# Designing an antibody Fv against an SCP2 domain-containing protein

The target is an SCP2 domain-containing protein from a Deltaproteobacteria bacterium.

Target sequence: MAVESVKDVFESLIPGRLERKPELAGQINAKYKFDVAGDDGGTWVVDLTTEGGSVTAGDGEADCNINIEAEDLMAIISGELNGQMAFMTGKLKVTGDMMLAMKLGSILGG

Starting Fv, with its heavy chain (HC) and light chain (LC) each numbered sequentially: VH: QVQLQESGPGLVKPSQTLSLSCTVSGGSVSSEKSELSWIRQYPGKGLEWIGYILNSQLIAYNPSLKSRITISQHTSENQFSLKLNSVTVADTAVYYCARLAYDEEKDEFSEIWGQGTMVTVSS VL: QSVLTQPPSASGSPGQSVTISCTGTSSDIEYGLPASWYQHHPGKAPKLIISEGTTRQSGVPDRFSGSKSGNTASLTVSGLQAEDEAEYYCSSSAGLDTWVFGGGTKLTVL

Co-folded model of the target and the binder:
């Protein structure tokens, strides 16, 4: 409910979303790597290739790579920054499979 | 100064494909920090987005229309287009194209819409 | 099914203030992010007046202001003038794959 840090996003928000909507993993069936820069940043892999999906801290192979500053990620989560605008202005950087980027709202939705 | 102009038929028969073009002048259709959109308004109703191209890289479509839509960028003509297959009377609307751009030096967004073109779907 | 809910109408006398609300539905809203506001006079193209919830576009009078609280965005028009009579739409997106408009509010200047 209250998501106050980057770790909360990957340890609480995303796993909670996957638990509430377990079909998301099968619908997406891919891996995302989030490289979050700045204070309280880090690297996480969101693996949606297994039933229910999982979120693991640390580096790994992924189909879609997301690079973002911690401040900008938290602004997206709080609703202060629109994800479309973040992508357009370069705050949300995507490499790899760009079509998977279109599914980020399903993963990060609150 | 950037301007957008829609062009295409005003009348389309049911079951045919609606094809519209949007010509960009005073700016480029190819831009890393821009959004090119199609929006429509059915008579007596509100606005409905159709889809967009974001940074000349990502294309998104309204889920209710996704199976019938193709949006394409045509860089050599400085245009982008909309094709909507299998139209019905429910697709009768004013169709707008729009461009949202970010000016990094000014840290400003600007959005310009075309004047709109009325498309009637009728036998 | 993502919906932005606006009142269908609003009214005020010249010189007064009117506030139009825009509320995202449900706790799993992918569209509960900062709303943009459009002014639409009949026979003209819609005009973006507020972006990212609060940012007034160039050339828009400072009597137009946007605010937000939770999943509700508000457009306030102070010092109401006859030319403010128009339809007003909020819009929002979440992620990179969805953009939605509210149903619109017809503002009448009495």
């Amino acid at each position: 409910m209250a998501v106050e840090s980057v770790k909360d996003v990957f340890e609480s928000l995303i796993p909670g979303r996957l638990e509430r909507k377990p079909e998301l993993a099968g619908q997406i069936n891919a891996k995302y790597k989030f490289d979050v820069a700045g204070d309280d940043g880090g690297t996480w892999v969101v693996d949606l290739t297994t039933e229910g999906g999982s979120v693991t801290a640390g580096d790994g192979e992924a189909d879609c790579n997301i690079n973002i500053e911690a401040e900008d990620l938290m602004a997206i989560i709080s609703g202060e920054l629109n994800g479309q605008m973040a992508f357009m202005t370069g705050k949300l950087k995507v490499t790899g499979d760009m079509m998977l980027a279109m599914k980020l709202g399903s993963i990060l939705g609150g | 100064q950037v301007q957008l102009q829609e062009s295409g038929p005003g009348l389309v028969k049911p079951s045919q494909t609606l094809s519209l073009s949007c010509t960009v002048s005073g700016g480029s259709v190819s831009s890393e920090k821009s959004e090119l959109s199609w929006i429509r308004q059915y008579p007596g109703k509100g606005l409905e987005w159709i889809g967009y191209i974001l940074n000349s890289q990502l294309i998104a479509y309204n889920p209710s229309l996704k199976s019938r839509i193709t949006i394409s960028q045509h860089t050599s003509e400085n245009q982008f287009s909309l094709k909507l297959n299998s139209v019905t009377v429910a697709d009768t609307a004013v169709y707008y194209c729009a461009r949202l751009a970010y000016d990094e030096e000014k840290d400003e967004f600007s959005e310009i819409w075309g004047q709109g073109t009325m498309v009637t779907v009728s036998s | 099914q993502s919906v932005l809910t606006q009142p269908p109408s609003a009214s005020g006398s010249p010189g007064q203030s009117v506030t139009i609300s825009c509320t995202g539905t449900s706790s799993d809203i992918e569209y509960g992010l900062p709303a943009s506001w459009y002014q639409h006079h009949p026979g003209k193209a819609p005009k973006l007046i507020i972006s990212e919830g609060t940012t007034r576009q160039s050339g828009v009078p400072d009597r137009f202001s946007g605010s937000k609280s939770g999943n509700t965005a508000s457009l306030t028009v102070s010092g109401l003038q006859a030319e403010d009579e128009a339809e007003y739409y909020c819009s929002s997106s979440a992620g990179l794959d969805t953009w939605v408009f509210g149903g619109g509010t017809k503002l009448t200047v009495l």

All structures and binding effects here come from computation, not measurement.

## 1. HC Leu58Arg/LC Leu96Gln

Both leucines rest against target Phe87, with HC Leu58 also reaching target Met98 and LC Leu96 reaching target Ala101. Is replacing them with arginine and glutamine expected to increase affinity? No, a large decrease is expected.

The mutant cannot be placed reliably on the target, so its contacts are unknown. Polar side chains probably suit this greasy patch poorly, though neither substitution can be blamed alone. The starting design remains the parent sequence.

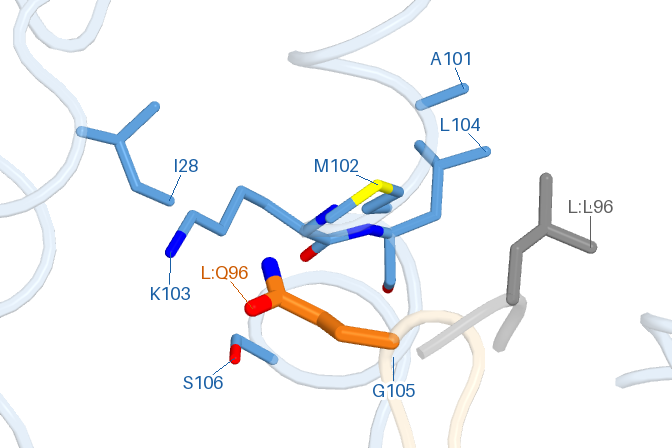
LC Leu96Gln overlaid on the earlier pose near target Ala101 and Met102, with the old side chain gray, the new one orange and target residues blue. These views use one predicted model apiece and draw its polar contacts as dashes; the discussion ignores those that don't recur across predictions.

## 2. LC Trp99Met

LC Trp99, in CDR-L3, makes no consistent contact with the target. Does methionine raise predicted binding? It does.

LC Met99 settles against target Gln84, as does LC Ser93. A smaller side chain may give the loop room to fit around that glutamine. This mutant becomes the parent sequence.

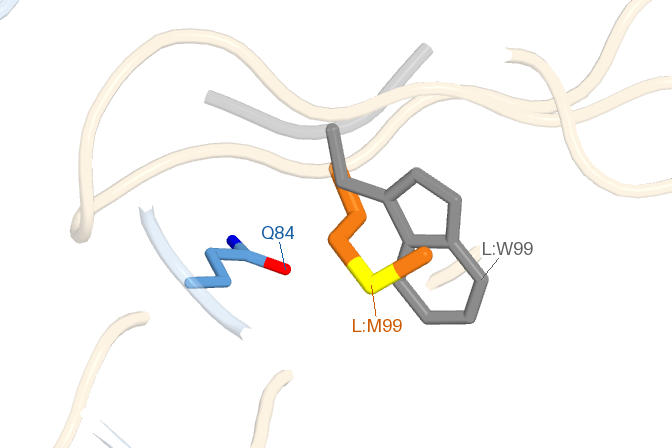
LC Trp99Met beside target Gln84.

## 3. HC Leu58Met

In the parent sequence, HC Leu58 of CDR-H2 touches target Phe87, Met98 and Met102. What's the predicted binding outcome of a methionine here? No meaningful shift.

Methionine meets the same residues, suggesting that either medium-sized, nonpolar side chain can cover this patch. Leucine stays.

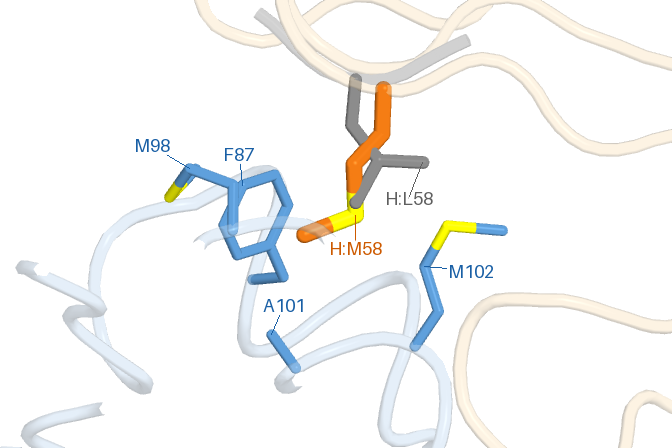
HC Leu58Met with target Phe87, Met98, Ala101 and Met102.

## 4. LC Met99Ile

LC Met99 lies against target Gln84. With isoleucine in its place, is the Fv predicted to bind more or less tightly? Apparently neither; binding looks unchanged.

Isoleucine only grazes the glutamine. The earlier gain may therefore owe more to removing tryptophan's bulk than to methionine's particular contact. The parent sequence keeps methionine.

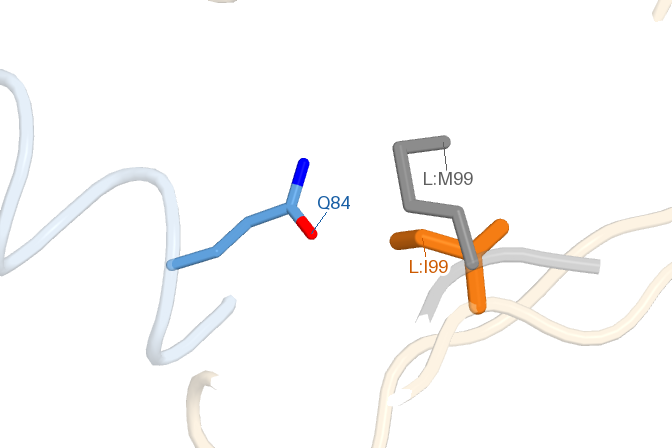
LC Met99Ile next to target Gln84.

## 5. HC Gln57Trp

HC Gln57, in CDR-H2, just brushes target Phe87 and Met98. Is tryptophan here one to keep or toss? Toss; modelled binding worsens.

The ring lies against both residues, but HC Asn55 loses its packing with target Phe87, and HC Leu58 with target Met98. LC Lys68 also trades a hydrogen bond to the backbone of target Gly79 for simple packing. The tryptophan may be displacing neighbors that already use this surface well.

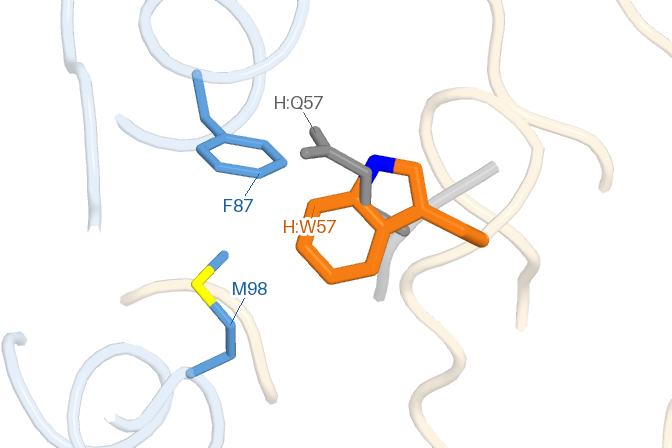
HC Gln57Trp with target Phe87 and Met98.

## 6. HC Glu35Tyr

HC Glu35, in CDR-H1, has only marginal contact with target Gln84 and Met88. What's the verdict on tyrosine? Unfavorable: weaker binding is predicted.

Tyrosine presses against both residues and hydrogen-bonds to the glutamine's side chain and backbone. These added contacts do not explain the decline, and glutamate stays.

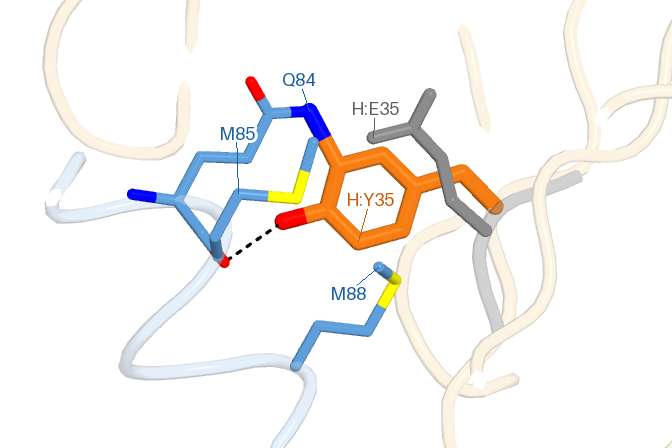
HC Glu35Tyr near target Gln84, Met85 and Met88.

## 7. HC Ser34Arg

HC Ser34, also in CDR-H1, sits just within reach of target Met88. Is arginine expected to increase affinity? No, no change is expected.

Despite its length and charge, arginine makes the same glancing contact, which suggests a tolerant spot at the rim of the interface. The substitution is not carried forward.

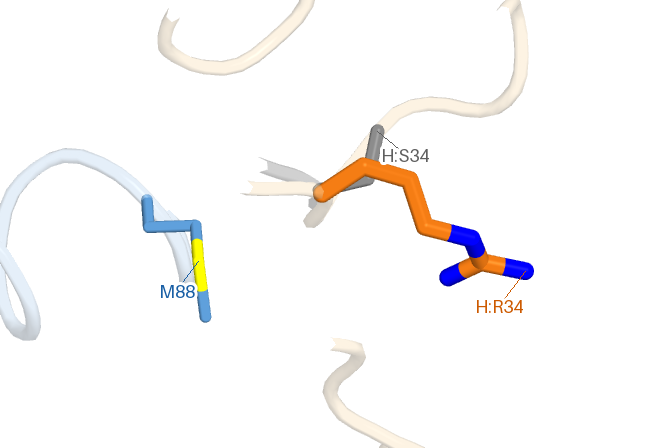
HC Ser34Arg beside target Met88.

## 8. HC Tyr102Leu

HC Tyr102, in CDR-H3, leans on target Thr89. Does leucine raise binding? It doesn't; predicted binding is flat.

Leucine finds no lasting partner, and packing is also lost between HC Leu100 and target Met85 and between LC Ser93 and target Gln84. These contacts seem to contribute little, but with nothing gained, the parent sequence retains tyrosine.

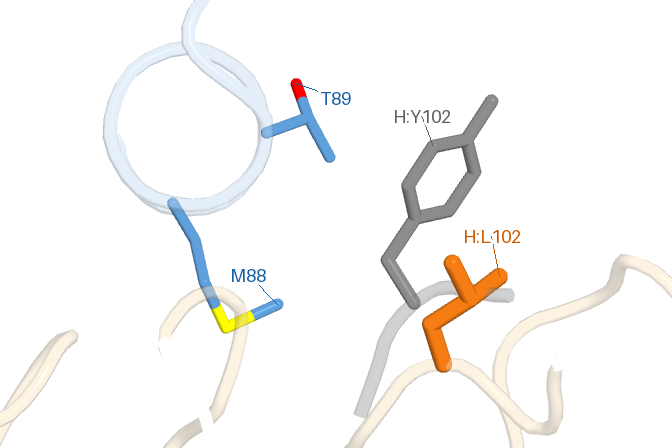
HC Tyr102Leu with target Met88 and Thr89.

## 9. HC Leu54Phe

HC Leu54, in CDR-H2, sits against target Phe87. What's the outcome of enlarging it to phenylalanine? A reduction in computed binding.

The ring touches target Gln84, Phe87, Met88 and Met102, and the Fv shifts on the target. New contacts appear elsewhere, but HC Tyr52 no longer packs against target Gln84, and HC Asn55 loses both its packing with target Met88 and its hydrogen bond to that residue's backbone. Making room for the ring probably costs more than it returns, so leucine stays.

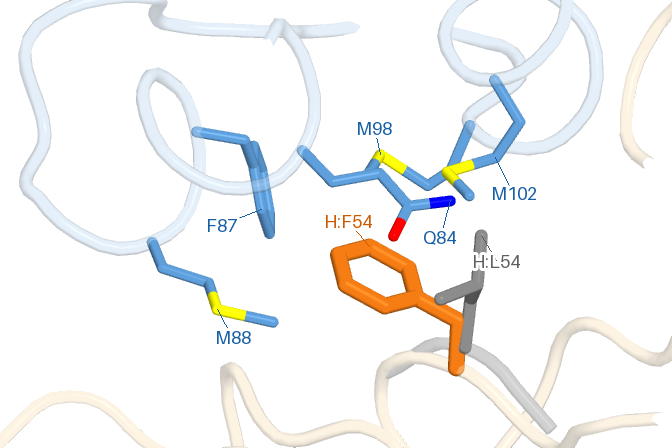
HC Leu54Phe near target Gln84, Phe87, Met88 and Met102, with the old binder overlaid on the new pose.

## 10. LC Gly95Phe

LC Gly95, in CDR-L3, only skims target Gln84 and Gly105. With phenylalanine here, is the Fv predicted to bind more or less tightly? More tightly, it seems.

The new residue nestles among target Ile76, Gly83, Leu92, Leu104, Gly105 and Leu108, and its backbone hydrogen-bonds to that of target Gln84. The ring appears to fill a hydrophobic pocket that glycine leaves empty. Burying that surface likely outweighs the lost contact between HC Leu58 and target Met98. This mutant becomes the parent sequence.

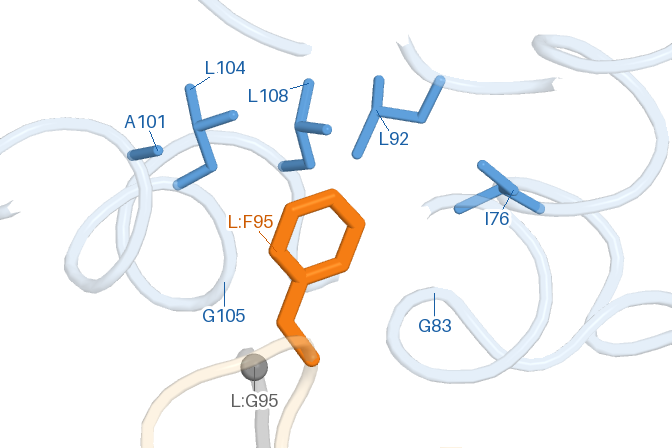
LC Gly95Phe among target Ile76, Gly83, Leu92, Leu104, Gly105 and Leu108.

## 11. LC Ser93Thr

LC Ser93, in the same loop, hydrogen-bonds to target Asn82. Threonine here: keep or toss? Toss; predicted binding worsens.

Threonine bonds to and rests on target Gln84 instead, and LC Phe95 loses its backbone bond to that glutamine. HC Lys33 and Leu54 gain contact with target Met88, apparently without making up the difference. The extra methyl group may upset a closely fitted set of hydrogen bonds.

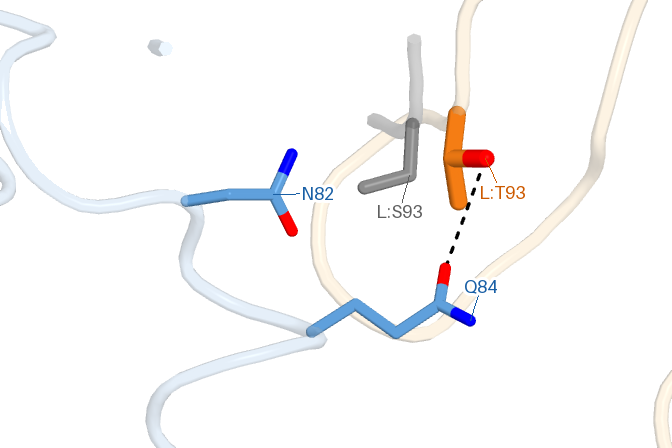
LC Ser93Thr with target Asn82 and Gln84.

## 12. LC Glu52Met/LC Phe95Ile

LC Glu52, in CDR-L2, touches target Met85, while LC Phe95 occupies the hydrophobic pocket. What's the verdict on changing them to methionine and isoleucine? Unfavorable: modelled binding is weaker.

LC Met52 contacts target Glu80, Leu81 and Asn82. LC Ile95 still reaches target Ile76, Leu104 and Leu108, but gives up Gly83, Leu92, Gly105 and the backbone bond to Gln84. Among other rearrangements, LC Ser93 loses its bond to target Asn82. A less completely filled pocket is a plausible cause, though the two substitutions cannot be separated. Neither is kept.

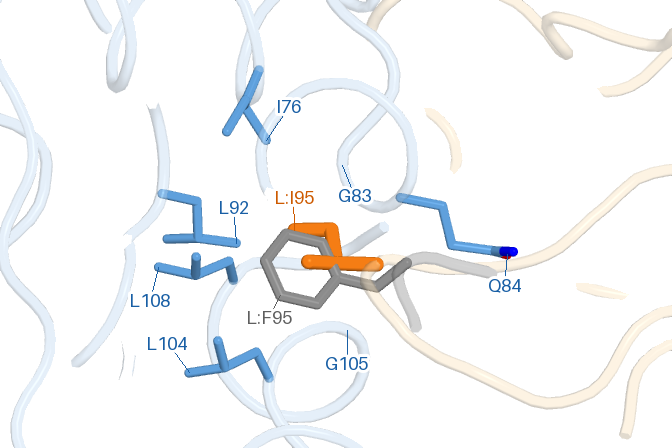
LC Phe95Ile amid target Ile76, Gln84, Leu92, Leu104 and Leu108.

## 13. HC Leu58Phe

In the current parent sequence, HC Leu58 rests on target Met102. Is phenylalanine expected to increase affinity? No, a decrease is expected.

The ring reaches target Met98 as well, but contacts around target Gln84 are reshuffled: HC Glu35 loses its hydrogen bond and HC Leu54 its packing, while HC Tyr52 gains a hydrogen bond. Since methionine is tolerated here, the trouble may be the ring's rigid bulk. Leucine stays.

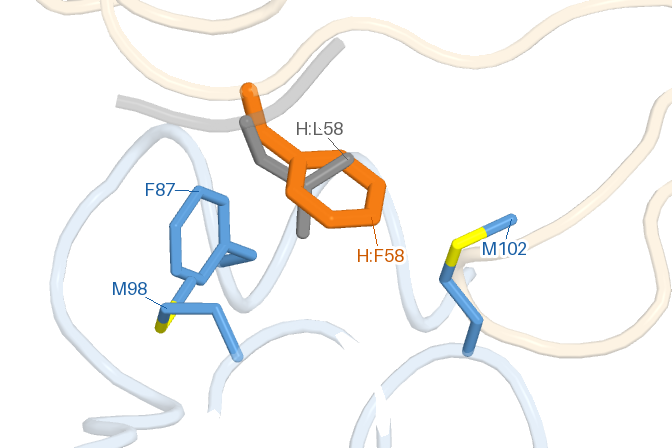
HC Leu58Phe with target Phe87, Met98 and Met102.

## 14. LC Leu33Tyr

LC Leu33, in CDR-L1, makes faint contact with target Gly79 and Glu80. Does tyrosine raise binding? It doesn't; computed binding holds level.

Tyrosine merely brushes target Gly79 and Asn82. Neither side chain seems to engage this target loop enough to matter, and the parent sequence is unchanged.

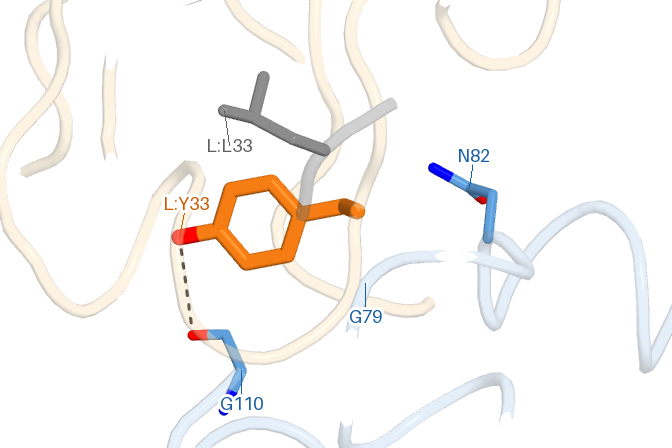
LC Leu33Tyr near target Gly79, Asn82 and Gly110.

## 15. HC Ser34Thr/HC Phe109Val

HC Ser34 grazes target Met88, while HC Phe109, in CDR-H3, spans target Met85, Met88 and Thr89. What's the outcome of changing them to threonine and valine? An improvement in predicted binding.

Threonine remains as peripheral as serine, valine keeps only target Met85, and HC Lys33 gains packing against target Met88. A smaller residue in CDR-H3 may let the heavy chain sit more comfortably on this helix, but the contacts do not settle the matter, and neither substitution is tested alone. Both are carried forward.

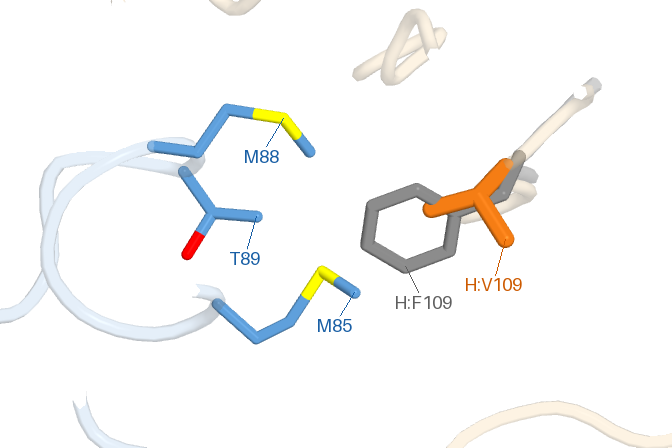
HC Phe109Val with target Met85, Met88 and Thr89.

## The resulting design

The best design is HC Ser34Thr/HC Phe109Val/LC Gly95Phe/LC Trp99Met. It is predicted to bind far better than the starting Fv, and its interface is modelled with confidence.

Final sequence: VH: QVQLQESGPGLVKPSQTLSLSCTVSGGSVSSEKTELSWIRQYPGKGLEWIGYILNSQLIAYNPSLKSRITISQHTSENQFSLKLNSVTVADTAVYYCARLAYDEEKDEVSEIWGQGTMVTVSS VL: QSVLTQPPSASGSPGQSVTISCTGTSSDIEYGLPASWYQHHPGKAPKLIISEGTTRQSGVPDRFSGSKSGNTASLTVSGLQAEDEAEYYCSSSAFLDTMVFGGGTKLTVL

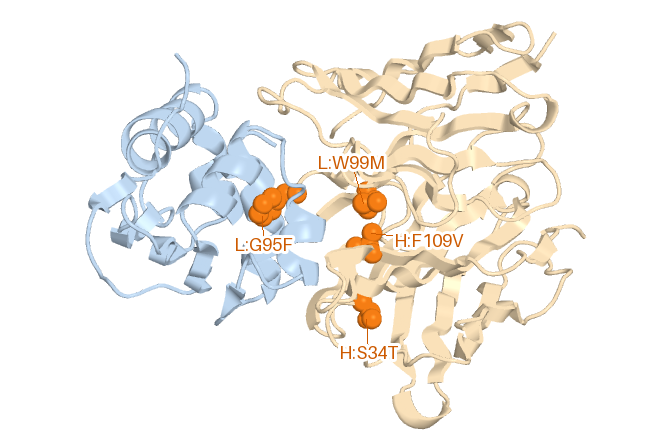
The whole final complex, with the target pale blue, the Fv pale orange and the side chains that differ from the start as orange spheres.

## What this target wants from a binder

The predictions favor a large hydrophobic side chain in the pocket lined by target Leu92, Leu104 and Leu108. Phenylalanine at LC 95 supplies it, along with a backbone hydrogen bond to target Gln84. Nearby, they favor methionine or isoleucine over tryptophan at LC 99.

The greasy patch around target Phe87 and Met102 appears best served by medium-sized nonpolar residues: leucines at HC 54, HC 58 and LC 96, with methionine acceptable at HC 58. Along target Met85, Met88 and Thr89, the packing comes largely from HC Lys33, Leu100, Tyr102 and Val109. The tyrosine looks replaceable, and the valine is favored in company with HC Thr34.

The polar contacts worth preserving in the models are LC Ser93 with target Asn82, HC Glu35 with target Gln84, and HC Asn55 with the backbone of target Phe87 and Met88. LC Glu30 also forms a salt bridge with target Arg17, though its value is untested.

The predictions argue against making HC 58 and LC 96 polar together, against threonine at LC 93, and against the LC Glu52Met/LC Phe95Ile pair. They also disfavor the aromatic residues tried at HC 35, 54, 57 and 58, each of which touches more of the target yet lowers predicted binding. Extra bulk seems to pay where this target has a pocket to receive it.